Mutational analysis of a minibinder against ribosomal protein S12

Target, 40S ribosomal protein S12 from core chlorophytes: MSDGEEEVVATGEEEAEVKPAAAPAPDEPMDVNTALQMVLKKALAHDGLARGLHETARALDRGEAQLCVLAEDCNQPDYKKLVEALCAEHNVSLLSVPEAKQLGQWAGLCKIDAEGEARKVVGCSSVVVTDYGEETAGLSIVQEYLKNR

Starting design, a 75-residue minibinder: GSSLSEKEKRKQKYVKFFLKLFKKLRKKNPKLKKFDPEEIAENLKERAKRPDFEIMEEELDWLDNEEDLDDWFDD

The site comprised the target's helical stretches L53–R62 and P77–H90, together with nearby residues including N75, Q76, A100, L109 and V122–S125. The binder's first helix lay across target L53, A57 and L82, while its third helix approached target H54. All structures and effects on binding reported here are a prediction model's estimates, not measurements. Each mutant was built on and compared with the best design so far, the incumbent. Residues are the binder's unless marked as the target's.

(1) L21→M/K28→H/E57→Y performed on a par with the starting design in silico and was not kept. In the first helix, M21 retained target L53 but lost target A57, and H28 replaced a salt bridge to target D61 with a hydrogen bond. Y57, in the third helix, settled against target V122. Gains and losses may have cancelled.

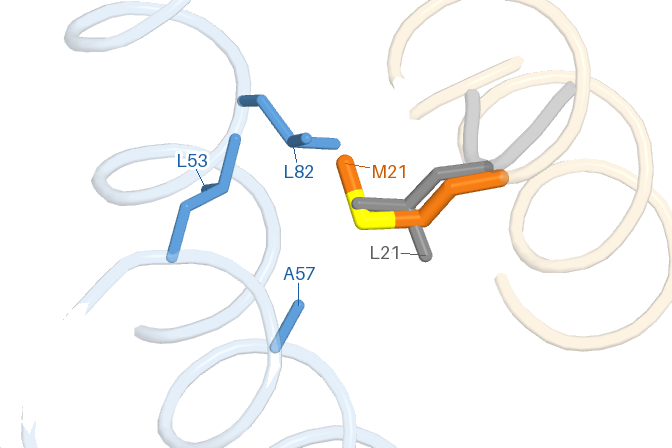
L21→M beside target L53, A57 and L82, with the old side chain gray, the new one orange and target residues blue. Only one of the repeated predictions is pictured each time, with dashes for its possible hydrogen bonds; the text follows the consensus of the predictions, so the two can differ.

(2) M56→E strengthened the modelled interaction and became the incumbent. The methionine, in the loop before the third helix, had rested against target A100 and G123. Glutamate left target A100, lay along target G123–S125 and hydrogen-bonded to both the backbone and side chain of target S125. A carboxylate can accept such bonds far better than methionine, which probably explains the gain.

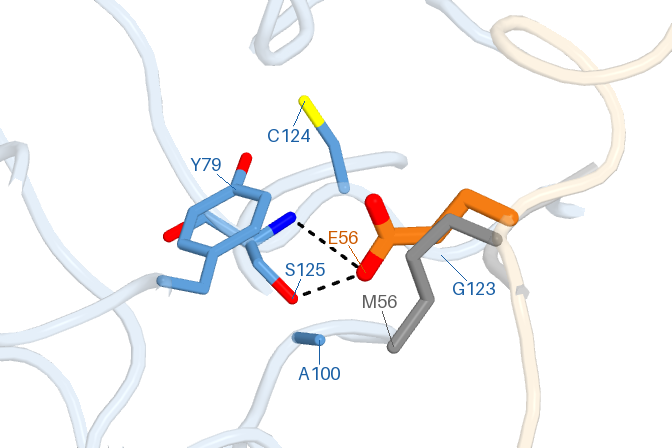
M56→E with target Y79, A100 and G123–S125.

(3) With N43→R, predicted binding was essentially unchanged, and the mutation was dropped. Asparagine in the second helix had only grazed target D78. Arginine formed a salt bridge with it but also approached the positively charged target K81, so repulsion may have offset the attraction.

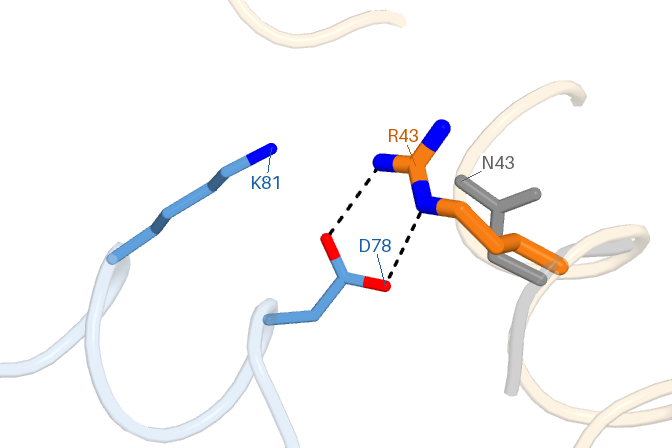
N43→R with target D78 and K81.

(4) E56→D outperformed the incumbent in silico and replaced it. Aspartate preserved the contacts with target G123–S125, hydrogen bonds included, while neighbouring E57 gained contact with target V122. The shorter side chain may have drawn the loop closer, or sacrificed less flexibility to make the same bonds.

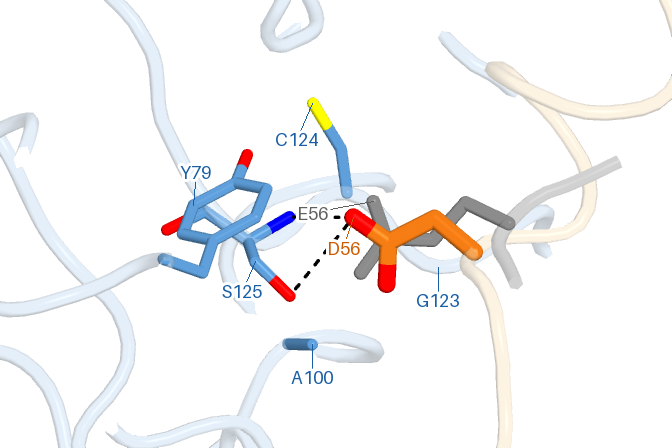
E56→D with target Y79, A100 and G123–S125.

(5) E59→D left the modelled interaction about as strong as before and was not retained. From the third helix, glutamate had touched target L53 and H54, hydrogen-bonding to both backbones and to the histidine side chain. Aspartate kept only the bond to the target L53 backbone, suggesting that the others were dispensable.

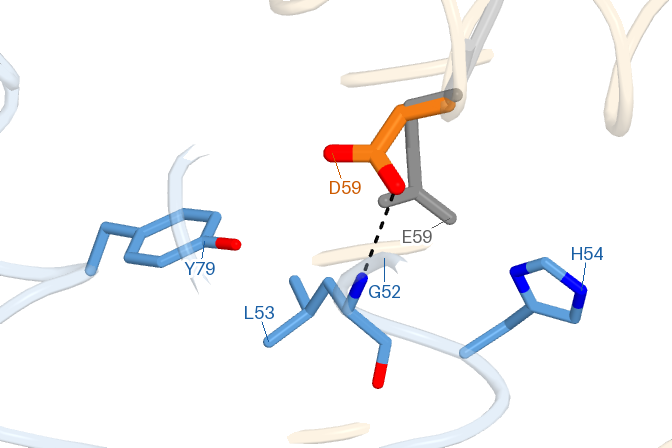
E59→D with target G52, L53, H54 and Y79.

(6) F18→M underperformed by a wide margin in silico. The phenylalanine had projected from the first helix into a patch formed by target L53, D78, Y79 and L82, of which methionine reached only the first. Although L21 and F22 picked up contact with target L82, a flexible hydrophobic chain apparently could not replace the broad ring.

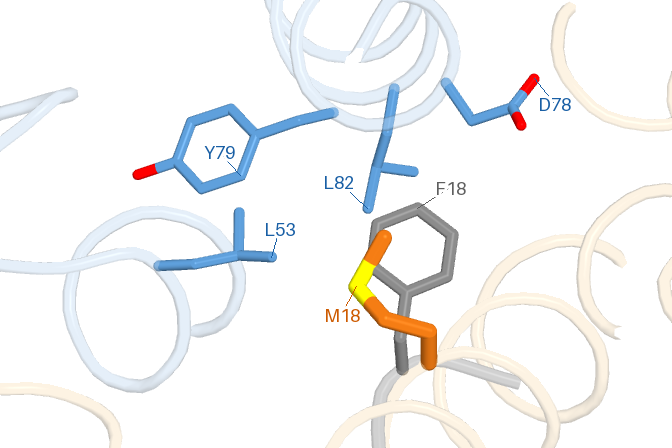
F18→M with target L53, D78, Y79 and L82.

(7) Under F18→Q, the modelled interaction became much weaker. Glutamine likewise touched only target L53, and it brought a polar amide to a largely nonpolar patch. Since hydrophobic and polar replacements both fared badly, the ring's size and shape probably mattered most, and F18 stayed.

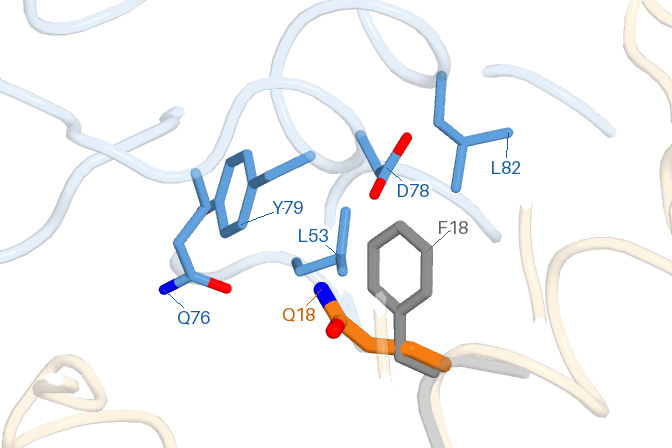
F18→Q with target L53, Q76, D78, Y79 and L82.

(8) W62→F weakened the modelled interaction and was discarded. Both aromatic residues, in the third helix, lay against target H54, so no lost contact accounted for the result. Tryptophan's larger ring system may simply have covered the histidine better.

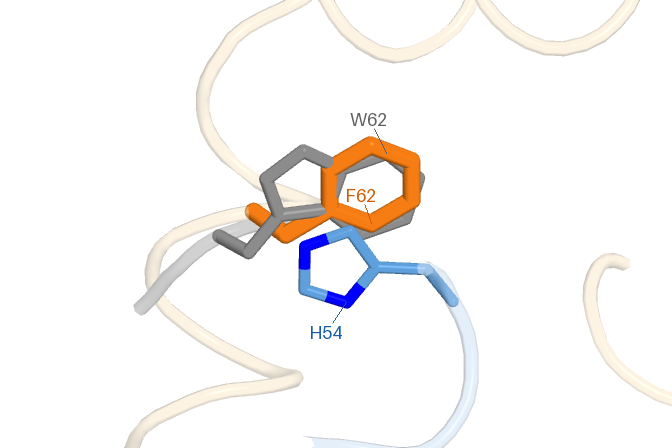
W62→F with target H54.

(9) The L44→A mutant underperformed the incumbent in silico. Leucine in the second helix had brushed target Q76 and D78, whereas alanine brushed only the latter. So small a change at the interface explained little; leucine's bulk may also have supported the binder's own fold.

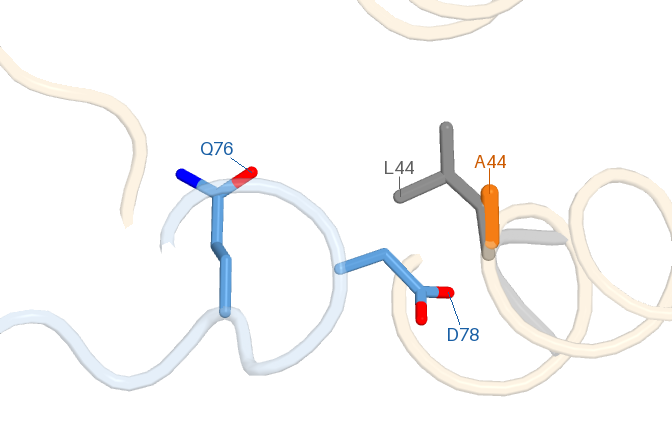
L44→A with target Q76 and D78.

(10) L44→N made the modelled interaction far weaker, leaving leucine in place. Asparagine made only marginal contact with target D78. E59 also lost its contacts with target H54, but mutant 5 had tolerated that loss. Taken with the alanine result, this suggested a need for hydrophobic bulk at position 44, with a small polar group especially ill suited.

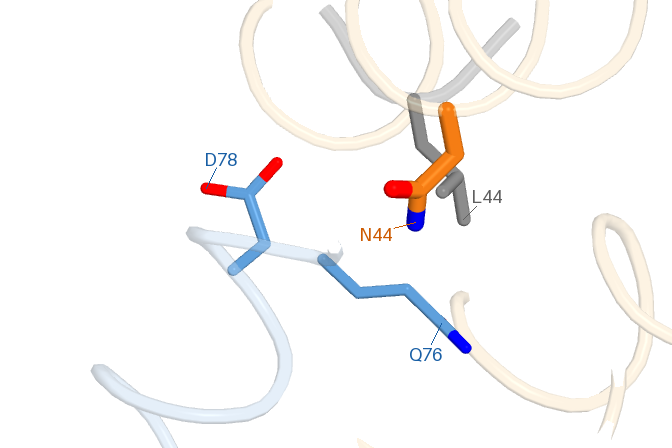
L44→N with target Q76 and D78.

(11) L44→F/W72→Y/D75→Q outperformed the incumbent in silico, and all three mutations were carried forward. F44 made fuller contact with target D78 than leucine had. In the fourth helix, Y72 kept tryptophan's contacts with target H54 and R58 and added a hydrogen bond to the target H54 backbone. At the C-terminus, Q75 gave up a salt bridge with target R62 to lie against and hydrogen-bond with target R58. Any of these changes could have contributed, as none was tested alone.

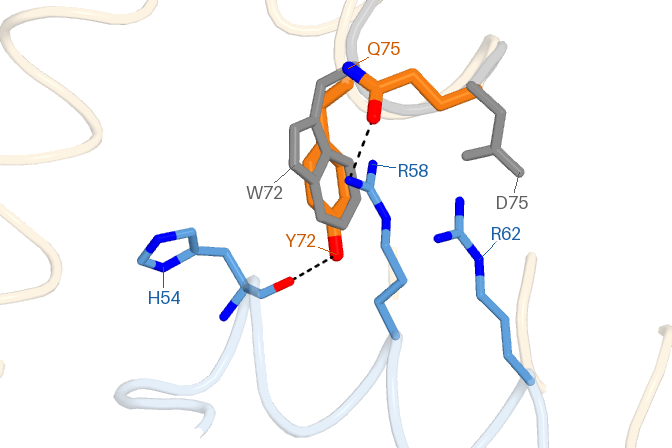
W72→Y and D75→Q with target H54, R58 and R62.

(12) After E59→R, the modelled interaction weakened sharply, and glutamate was kept. Arginine formed a salt bridge with target E55 but abandoned target G52–H54, including the backbone bond that even aspartate had preserved. D56, E57 and Y72 lost contacts too. Backbone NH groups suit an acceptor such as a carboxylate, and arginine, a donor, probably could not anchor there.

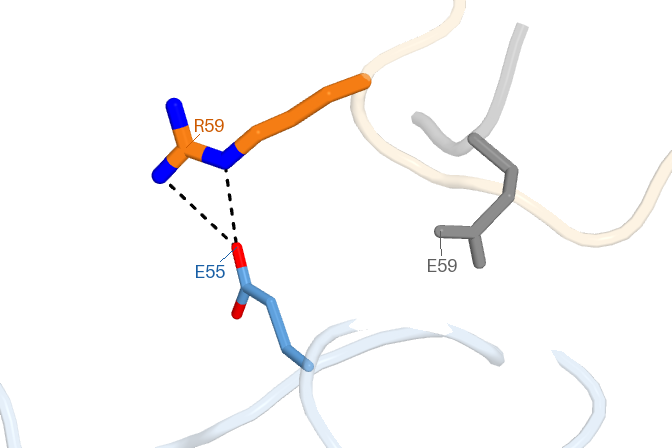
E59→R with target E55, the old binder superimposed on the new pose.

(13) K31→Y neither outperformed nor underperformed appreciably in silico, and was set aside. In the loop after the first helix, tyrosine kept lysine's contacts with target A88 and E89 and added target A85, but the backbone hydrogen bond to target E89 disappeared. N29 also lost its bond to target D61. Extra nonpolar contact may have balanced these polar losses.

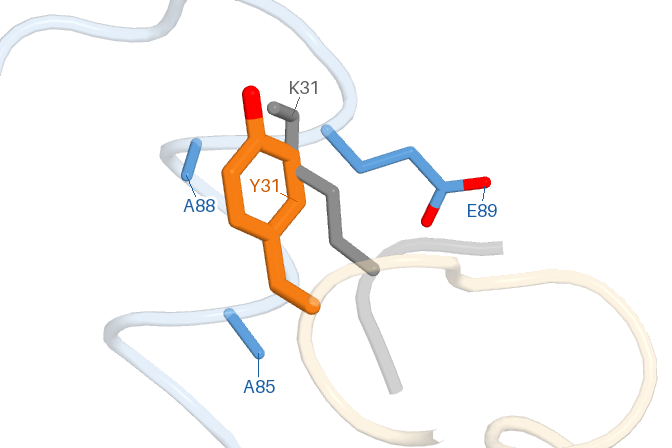
K31→Y with target A85, A88 and E89.

(14) L25→M/E58→P/Y72→N fell far below the incumbent in silico and was rejected. M25, in the first helix, added contact with target L86. P58, in the third, added target G52 and removed a negative charge near target E55. However, N72 lost target H54 and scarcely reached target R58, the binder shifted on the site, and D56 lost target G123 and C124. Removing the aromatic ring or placing proline in a helix could each have been responsible.

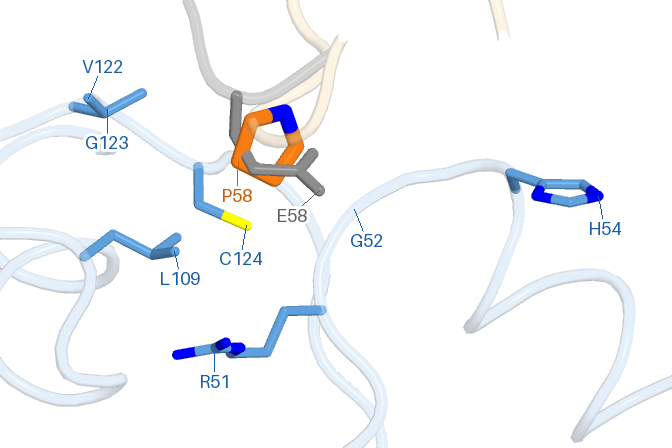
E58→P with target R51, G52, H54, L109 and V122–C124.

(15) Y14→F/F35→K/E58→D yielded a much weaker modelled interaction and was not adopted. Without the hydroxyl, F14 in the first helix lost the hydrogen bond to target Q76 and only skimmed that residue. In the loop, F35 had rested against target K81, but lysine found no lasting partner, perhaps through charge repulsion. D58 remained against target L109. The losses at positions 14 and 35 were plausible causes but could not be separated.

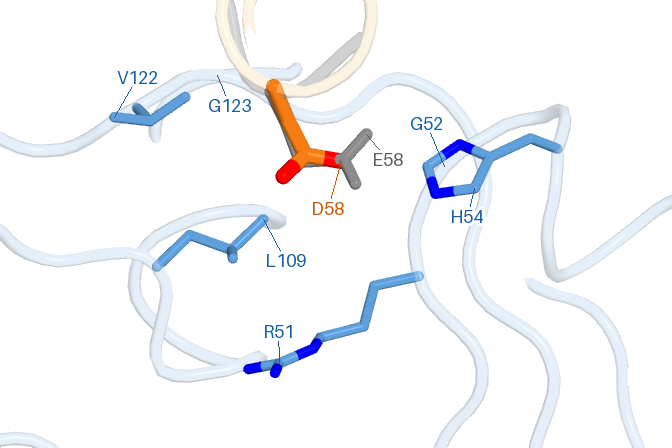
E58→D with target R51, G52, H54, L109, V122 and G123.

(16) I55→V made no appreciable difference in silico, so isoleucine stayed. Both residues, in the loop preceding the third helix, made only glancing contact with target Q76. D56 lost contact with target G123 at no evident cost, and the missing methyl group seemed unimportant.

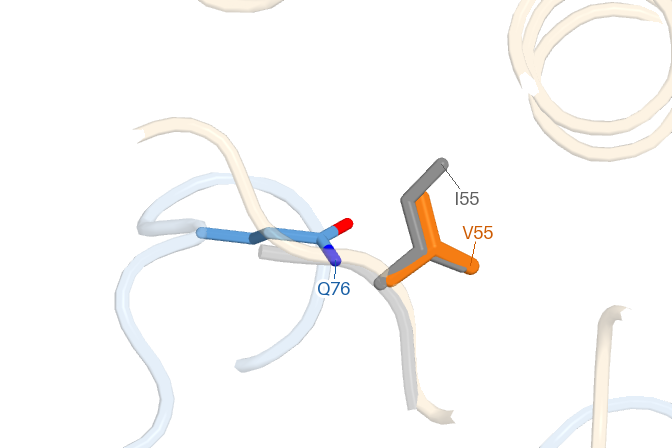
I55→V with target Q76.

(17) The modelled interaction held steady with K28→R, which was not carried forward. Arginine reproduced both the close contact and the salt bridge that lysine had made with target D61, suggesting that either long, positive side chain served.

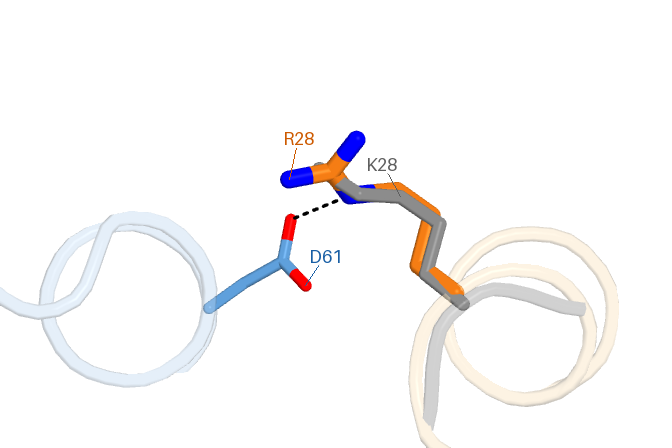
K28→R with target D61.

(18) Y14→I/L25→F/I40→V underperformed heavily in silico and was discarded. I14 lost its hold on target Q76 altogether, while V40 in the second helix still touched target D78. The bulkier F25 added target A57 and L86, but K28 and N29 lost contacts with target D61, as they had without penalty in mutant 13. Loss of Y14, shared with mutant 15, was a likely cause, though never isolated.

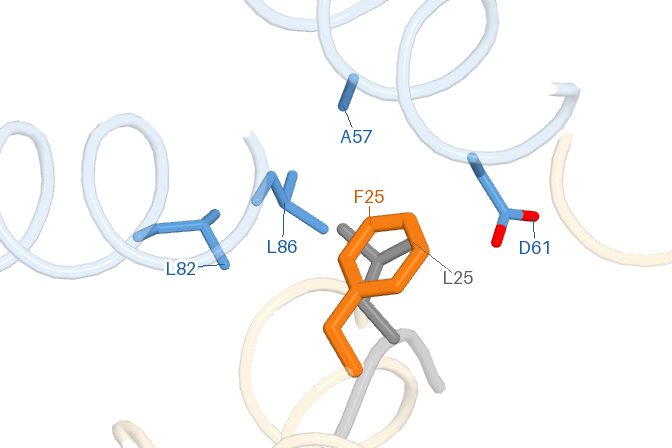
L25→F with target A57, D61, L82 and L86.

(19) R47→Q roughly matched the incumbent in silico and did not displace it. Glutamine in the second helix retained arginine's contact with target P77 and added a hydrogen bond to target D78. That bond brought no net gain, possibly because it competed with water.

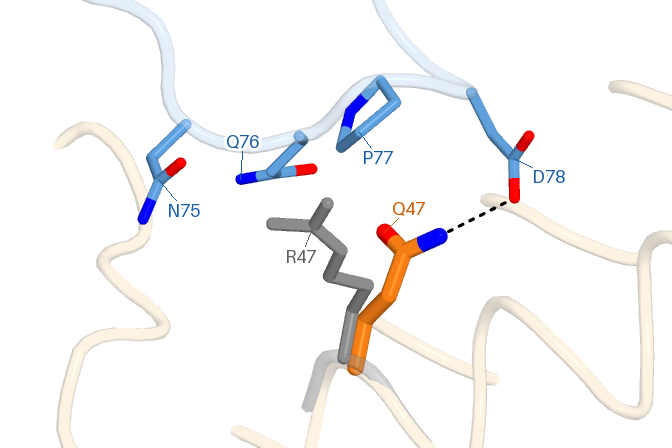
R47→Q with target N75, Q76, P77 and D78.

The best design overall was mutant 11, which carried L44→F/M56→D/W72→Y/D75→Q relative to the start. It far outperformed the starting design in silico, and its interface was predicted with confidence.

Final design: GSSLSEKEKRKQKYVKFFLKLFKKLRKKNPKLKKFDPEEIAENFKERAKRPDFEIDEEELDWLDNEEDLDDYFDQ

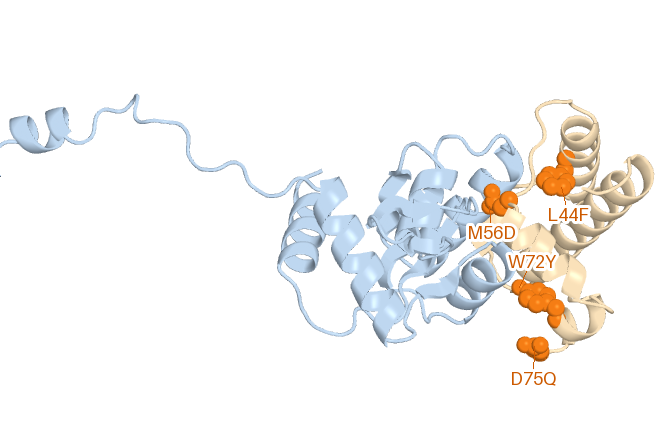
The final complex, with the target pale blue, the binder pale orange and side chains that differ from the start as orange spheres.

For this target, the predictions favored aromatic bulk combined with well-placed carboxylates. They favored phenylalanine at binder position 18 against target L53, D78, Y79 and L82, tryptophan at 62 against target H54, and a large hydrophobic residue at 44 near target D78. Position 56 did best with an acid bonding to target S125, preferably aspartate, while either acid served at 59 against the target L53 backbone. Evidence from combined mutations, which was less certain, supported Y14 at target Q76, F35 at target K81, and Y72 and Q75 around target R58. Positions 28, 31, 43, 47 and 55 tolerated the substitutions tried. The predictions argued against removing the ring at 18, shrinking it at 62, placing small or polar residues at 44, or reversing the charge at 59, even in exchange for a new salt bridge.